Scientist: The target is an XRE family transcriptional regulator from Escherichia coli.

Target sequence: MGRPGPQVTALLQVAEKGGIPAAKLASLIGVSRGMMYCYMRGSSAPRPDVLIRIVDVTRRIHDAVREGSLPLPERDFDAELHAALNIPSHN

Starting minibinder: MSEEQRRLLSELKKKYEKLKRLVEEAKAAEEISEAARKLDQATPALNEFKDVMIEIIKAGYEDDPEVLKLYGGQLNLFLAVLKRWDEVDEAAAQ

Co-folded model of the target and the binder:
Amino acid sequence: MGRPGPQVTALLQVAEKGGIPAAKLASLIGVSRGMMYCYMRGSSAPRPDVLIRIVDVTRRIHDAVREGSLPLPERDFDAELHAALNIPSHN
Amino acid sequence: MSEEQRRLLSELKKKYEKLKRLVEEAKAAEEISEAARKLDQATPALNEFKDVMIEIIKAGYEDDPEVLKLYGGQLNLFLAVLKRWDEVDEAAAQ
């Protein structure tokens, strides 16, 4: 069992502070849940295009936590999450 | 190396050096307000690097050893930005 790389580790740390479940991270990054779990376990390293998205999402979560926009109450979580991260919530 | 590849690499290096300078200044700042100001400027610098890197990937140059070196360095600078923000926020909370 490997360890996730430092960028994935940073993503997981800010996600915990922001109350964002792992399944939502896959959606935010734009990868399958299976691929996201491989990154989290350290069994696969993200390619540069995925790493760019991981870094970008990590920064947005970090900023939202700092601003007090995260964590969210449970109602309307998906819509409010996309708004707090400035990410479109449709398709 | 093509002219496009040289141009993109030159732009990537410029964005890297700007980000590096901002991170170094944020780390060296004695006052938390100055550190926070430099870290705020690092956000658009990270985006500028990202935009050039996206162009490099679209053009197929992402495996160039110089690109990989700069990208690896930028990944570390990104982590330093997060760490310095945590230090600044902790100091502000007393």

All structures and binding effects here are model predictions, so experiments might show something different.

The first variant makes two substitutions in the binder, K50Y and E62G. K50 lies against target I52 and forms a salt bridge with target D56, while E62, in a loop, pairs with target R47. What happens?

Colleague: The modelled interaction gets much weaker, and the binder has no reliable placement. Neither tyrosine nor glycine is charged, so losing the salt bridges is a plausible cause. The starting design remains the parent sequence.

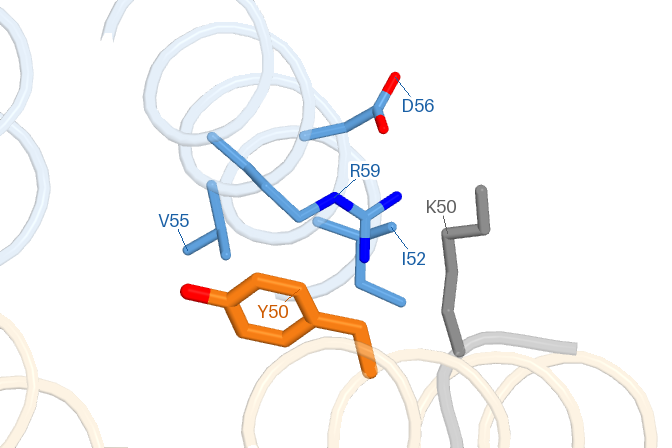
K50Y is shown with the old side chain in gray, the new one in orange, and target I52, V55, D56 and R59 in blue. These views use one predicted model apiece and draw its polar contacts as dashes; the description keeps to bonds found in a majority of the models.

Scientist: What about K20R in helix 1 with Q74F in helix 3? Neither original residue touches the target consistently.

Colleague: That brings a large predicted gain. R20 still makes no steady contact, but F74 settles against target I52 and V55, and binder L79 now reaches target Q7. The ring probably helps by covering hydrophobic surface, though neither substitution is tested alone. Both enter the parent sequence.

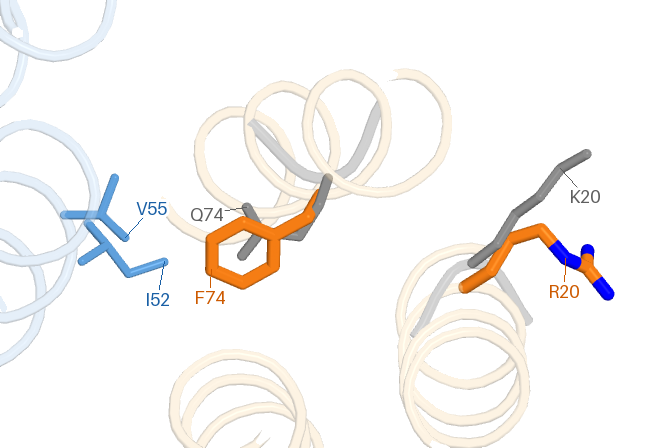
Q74F and K20R are shown with target I52 and V55.

Scientist: Next come I57L and L75E. I57, in helix 2, rests on target P48 and D49, and L75, in helix 3, on target Q7 and L51.

Colleague: The predicted loss is large, leaving no dependable binding geometry. Burying a charge beside target L51 is probably costly, and the altered branching at 57 may contribute.

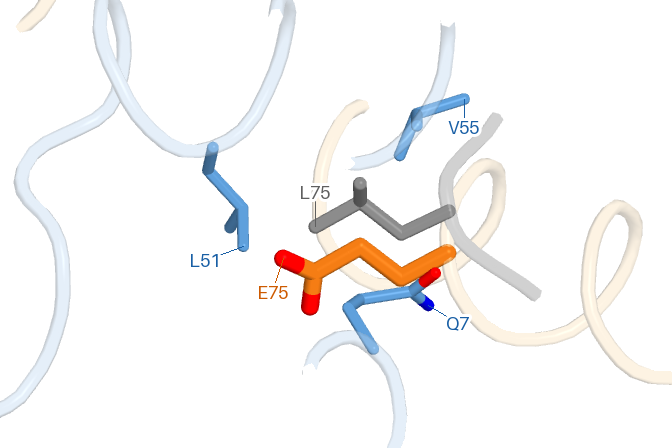
L75E is shown with target Q7, L51 and V55.

Scientist: Further along helix 3, L79 touches target P6 and Q7, and D89 forms a salt bridge with target R66. How do L79H and D89Y fare?

Colleague: The modelled interaction is far weaker, and the binder's position becomes uncertain. Tyrosine cannot replace the charge pairing, and histidine is more polar than leucine, so either could be responsible.

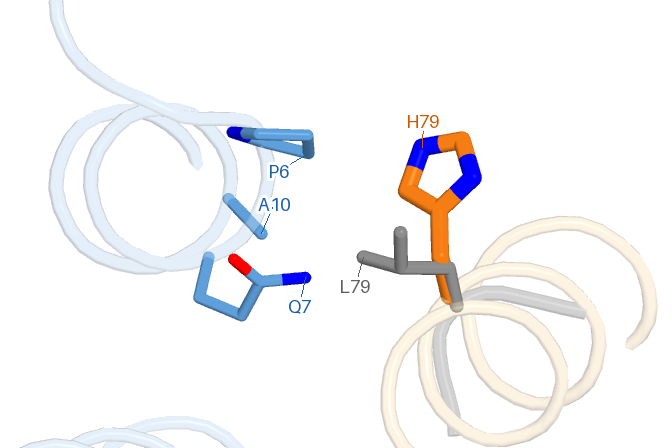
L79H is shown with target P6, Q7 and A10.

Scientist: And L82F with D86E? In the same helix, L82 sits against target H62, while D86 grazes target K17 and H62.

Colleague: They give a large predicted loss. F82 keeps H62 and adds target V14, and E86 brushes target Q13 and K17, but binder F78 loses target R59. The bulkier ring may disturb the neighbouring packing.

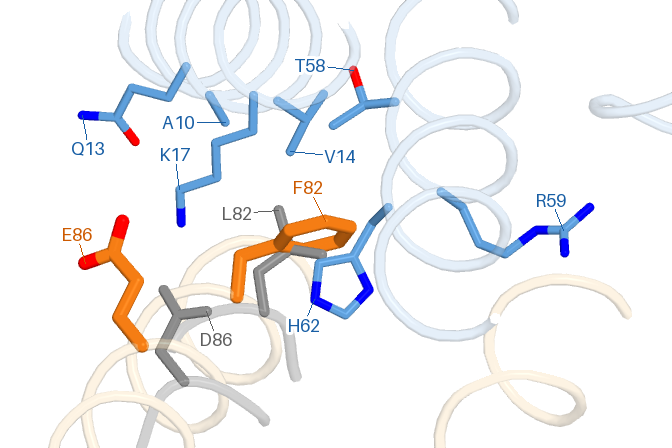
L82F and D86E are shown with target residues including Q13, V14, K17, R59 and H62.

Scientist: The next variant pairs I54S with L79F. I54, in helix 2, only skims target I52, and L79 meets target P6 and Q7.

Colleague: Predicted binding weakens sharply. S54 still skims I52 and F79 adds target A10, but binder K50 loses its salt bridge to target D56, and binder L75 leaves target L51. Those changes suggest a poorer overall fit that the added contact cannot offset.

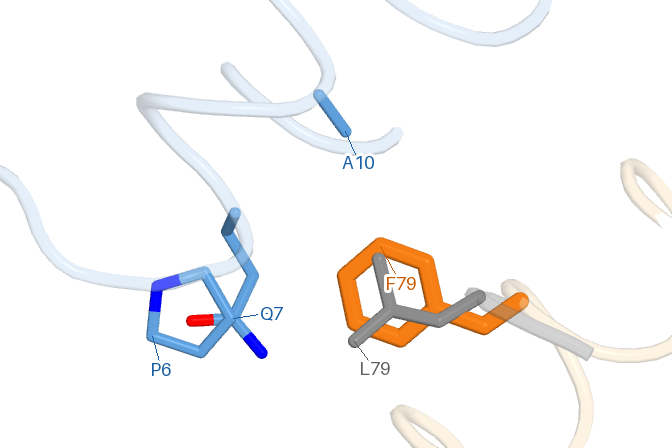
L79F is shown with target P6, Q7 and A10.

Scientist: What do M53L and L75Q do? M53, in helix 2, covers target I52, and L75 contacts target Q7 and L51.

Colleague: The modelled interaction weakens greatly, with no trustworthy arrangement to inspect. Even an uncharged polar group may be unsuitable beside target L51, although leucine might also fit position 53 less well than flexible methionine.

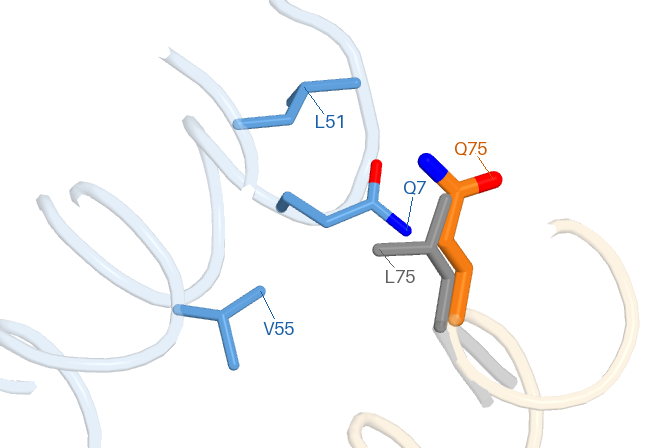
L75Q is shown with target Q7, L51 and V55.

Scientist: Now take T43W with L79K. T43, in helix 2, leans on target R59, and L79 on target P6 and Q7.

Colleague: A large predicted loss follows, and the binder cannot be placed with confidence. Tryptophan may crowd the area around target R59, or lysine's charge may sit poorly beside the proline.

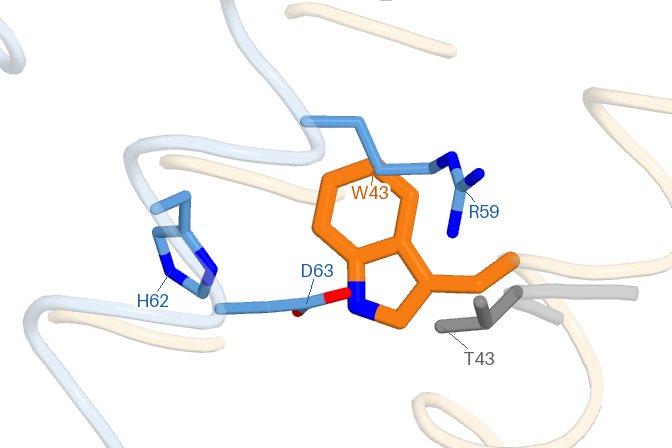
T43W is shown with target R59, H62 and D63.

Scientist: N47, in helix 2, hydrogen bonds to target R59, and F78, in helix 3, lies across target V55, T58 and R59. What comes of N47Y and F78G?

Colleague: The modelled interaction becomes much weaker. Y47 both hydrogen bonds to and rests against target R59 and R60, but G78 makes no lasting contact. Glycine removes the side chain and tends to destabilize helices, which may outweigh anything the tyrosine adds.

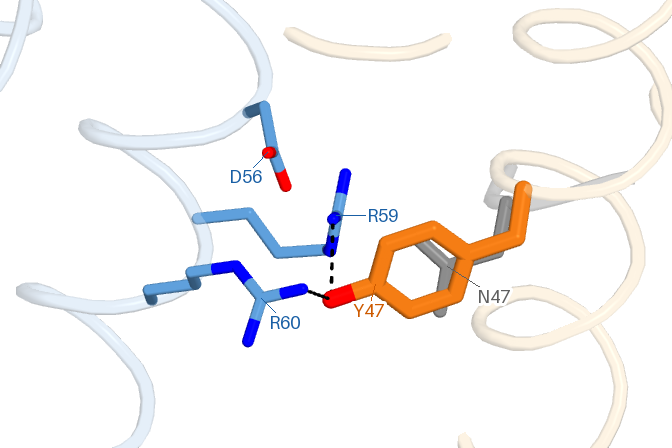
N47Y is shown with target D56, R59 and R60.

Scientist: How about I57V and D86S? I57 contacts target P48 and D49, and D86 is just within reach of target K17 and H62.

Colleague: That is a predicted loss. V57 only grazes D49, S86 has no steady partner, and binder T43 loses target R59. Valine may be too short here. Since the leucine variant also loses, isoleucine's shape may matter, but both results involve a second substitution.

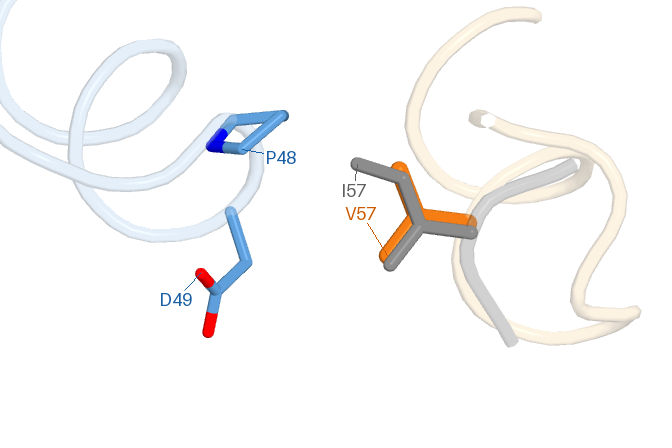
I57V is shown with target P48 and D49.

Scientist: Next are T43N and Y71L. T43 touches target R59, while Y71, in helix 3, lies on target P48 and hydrogen bonds to its backbone.

Colleague: The modelled interaction gets stronger. L71 stays on P48 without the hydrogen bond, and N43 lightly touches target R59 and D63. In the binder's loop, E62 now meets target P48, and the binder's own D63 forms a salt bridge with target R47. The smaller leucine may let that loop settle closer, compensating for binder K50 nearing the like-charged target R59 and binder L79 easing off target Q7. Both substitutions join the parent sequence.

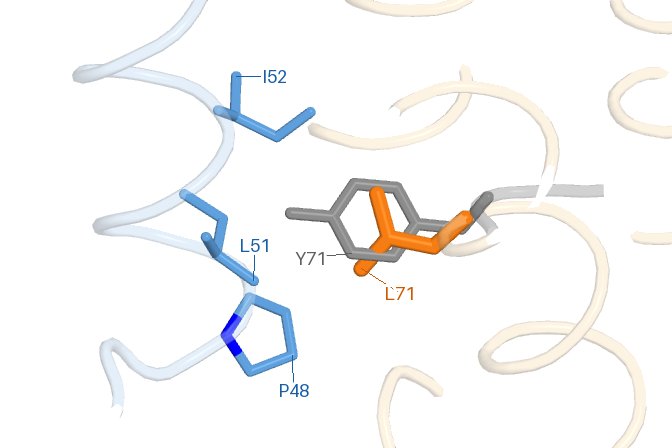
Y71L is shown with target P48, L51 and I52.

Scientist: On that parent sequence, D86 brushes target K17 and H62, and D89 pairs with target R66. What about D86N and D89E?

Colleague: Predicted binding is about the same. N86 brushes K17, and E89 lies against R66 without the salt bridge. Binder N43 gains packing with target R59 and a hydrogen bond to target D63, which may balance that loss. Neither substitution is kept.

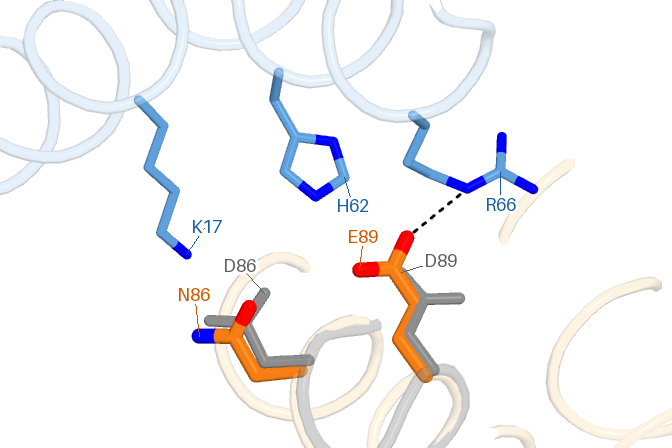
D89E and D86N are shown with target K17, H62 and R66.

Scientist: Then come M53D and L75A. M53 sits on target I52, while L75 touches target Q7 and L51 and makes a backbone hydrogen bond to Q7.

Colleague: The predicted loss is large, and no reliable complex emerges. Aspartate puts a charge by a hydrophobic residue, and alanine removes most of leucine's bulk. Together with the earlier variants, this suggests that these positions favor sizeable, well-fitting nonpolar side chains.

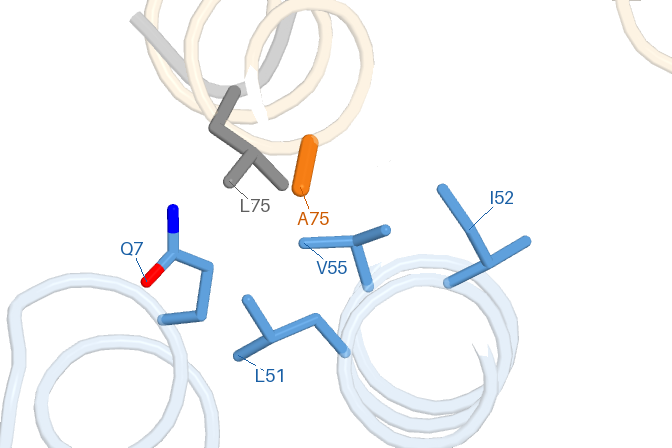
L75A is shown with target Q7, L51, I52 and V55.

Scientist: What happens with L71A and F78L? L71 contacts target P48, and F78 spans target V55, T58 and R59.

Colleague: The modelled interaction gets weaker. L78 keeps the same partners, but A71 leaves P48 and only skims target L51. Binder L68 moves onto P48, and binder L79 onto target T9 and A10, apparently without making up for the smaller side chains.

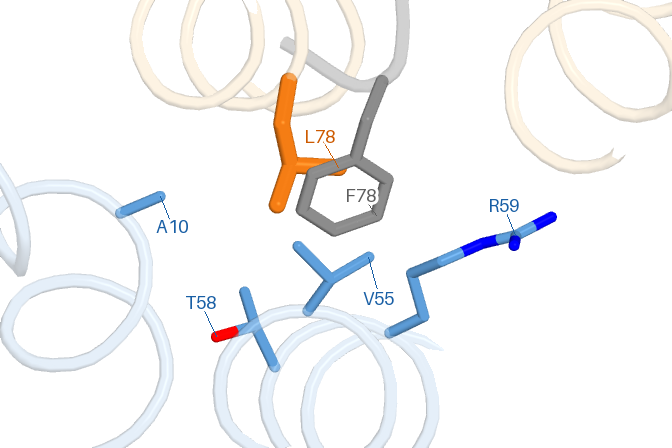
F78L is shown with target A10, V55, T58 and R59.

Scientist: And F74Y with F78D? F74 now rests on target V55, and F78 on target V55, T58 and R59.

Colleague: The modelled interaction is essentially unchanged. Y74 keeps V55 and D78 touches V55 and R59, while binder L75 loses target L51. So position 78 need not be aromatic, at least alongside Y74. Attraction to the positive R59 might compensate for the ring, though no salt bridge appears. The parent sequence stays as it is.

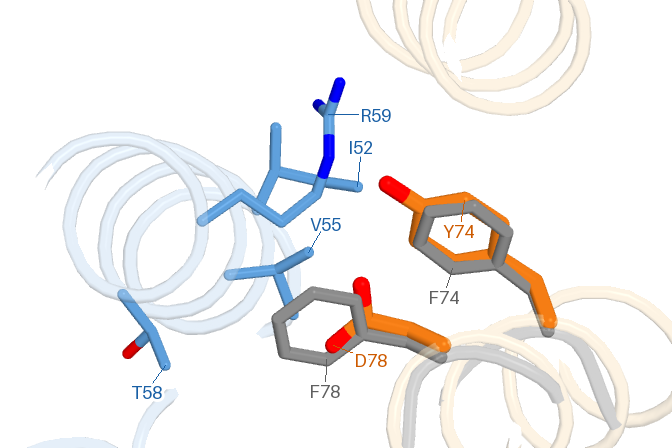
F78D and F74Y are shown with target I52, V55, T58 and R59.

Scientist: Now N43H accompanies L71Y, which restores the tyrosine. N43 grazes target R59 and D63, and L71 lies on target P48.

Colleague: This variant shows a large predicted loss. H43 hydrogen bonds to target D63, and Y71 to the backbone of target P48 and I52. However, the binder's loop loses its contacts from E62 to target P48 and from D63 to target R47. That supports the idea that leucine at 71 accommodates the loop, though histidine may share the blame.

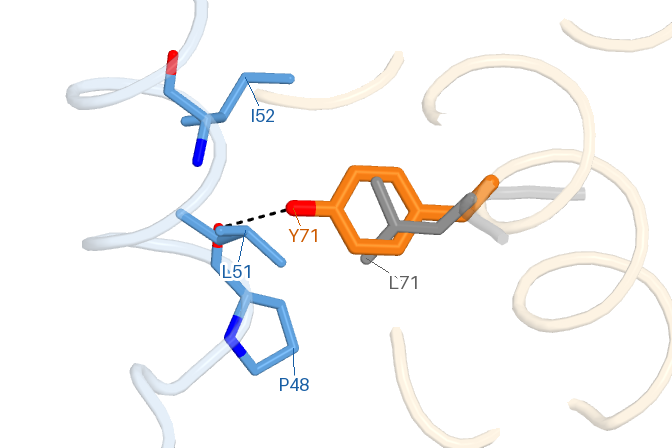
L71Y is shown with target P48, L51 and I52.

Scientist: What about E62W and L79T? E62 meets target P48, and L79 only lightly touches target P6, Q7 and A10.

Colleague: Predicted binding is weaker. W62 keeps P48, but T79 has no steady contact, binder L75 leaves target L51, and the loop's salt bridge to target R47 disappears. Binder I54 and F74 gain target I52, and binder N43 hydrogen bonds to target D63, evidently without compensating. The bulky tryptophan may displace the loop.

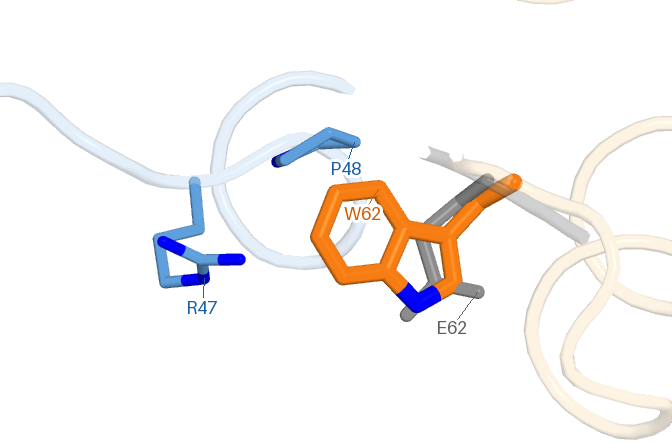
E62W is shown with target R47 and P48.

Scientist: Which design comes out best overall?

Colleague: The parent sequence carrying K20R, T43N, Y71L and Q74F. It shows a large predicted gain over the start, with a confidently modelled interface.

Final sequence: MSEEQRRLLSELKKKYEKLRRLVEEAKAAEEISEAARKLDQANPALNEFKDVMIEIIKAGYEDDPEVLKLLGGFLNLFLAVLKRWDEVDEAAAQ

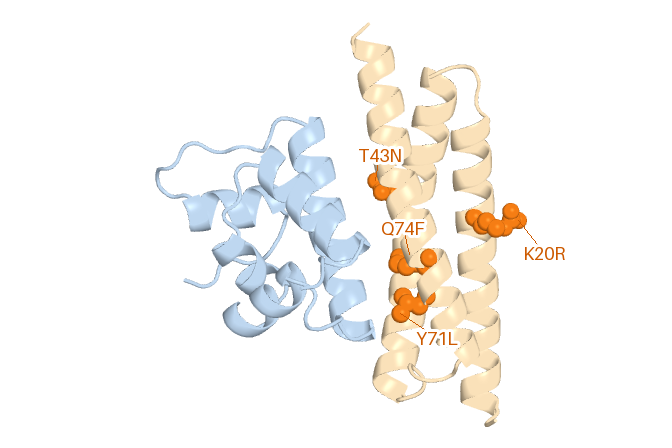
The final complex shows the target in pale blue and the binder in pale orange, with side chains that differ from the start as orange spheres.

Scientist: So what does this target want from a binder?

Colleague: The predictions favor nonpolar coverage of target P48, L51, I52 and V55, supplied by binder M53, I57, L71, F74, L75 and F78. They prefer an aromatic ring at 74, leucine at 71 and 75, methionine at 53 and isoleucine at 57. Position 78 tolerates aspartate alongside Y74. Binder L82 and W85 extend the packing to target H62.

Around that core, binder N47 hydrogen bonds to target R59, and binder K50, D63 and D89 pair with the opposite charges of target D56, R47 and R66, though the last bridge appears dispensable.

The predictions disfavor polar or small residues at 75, a negative charge at 53, glycine at 78, and extra bulk that comes at the cost of existing packing or salt bridges. Because the substitutions come in pairs, each single-position preference remains an inference.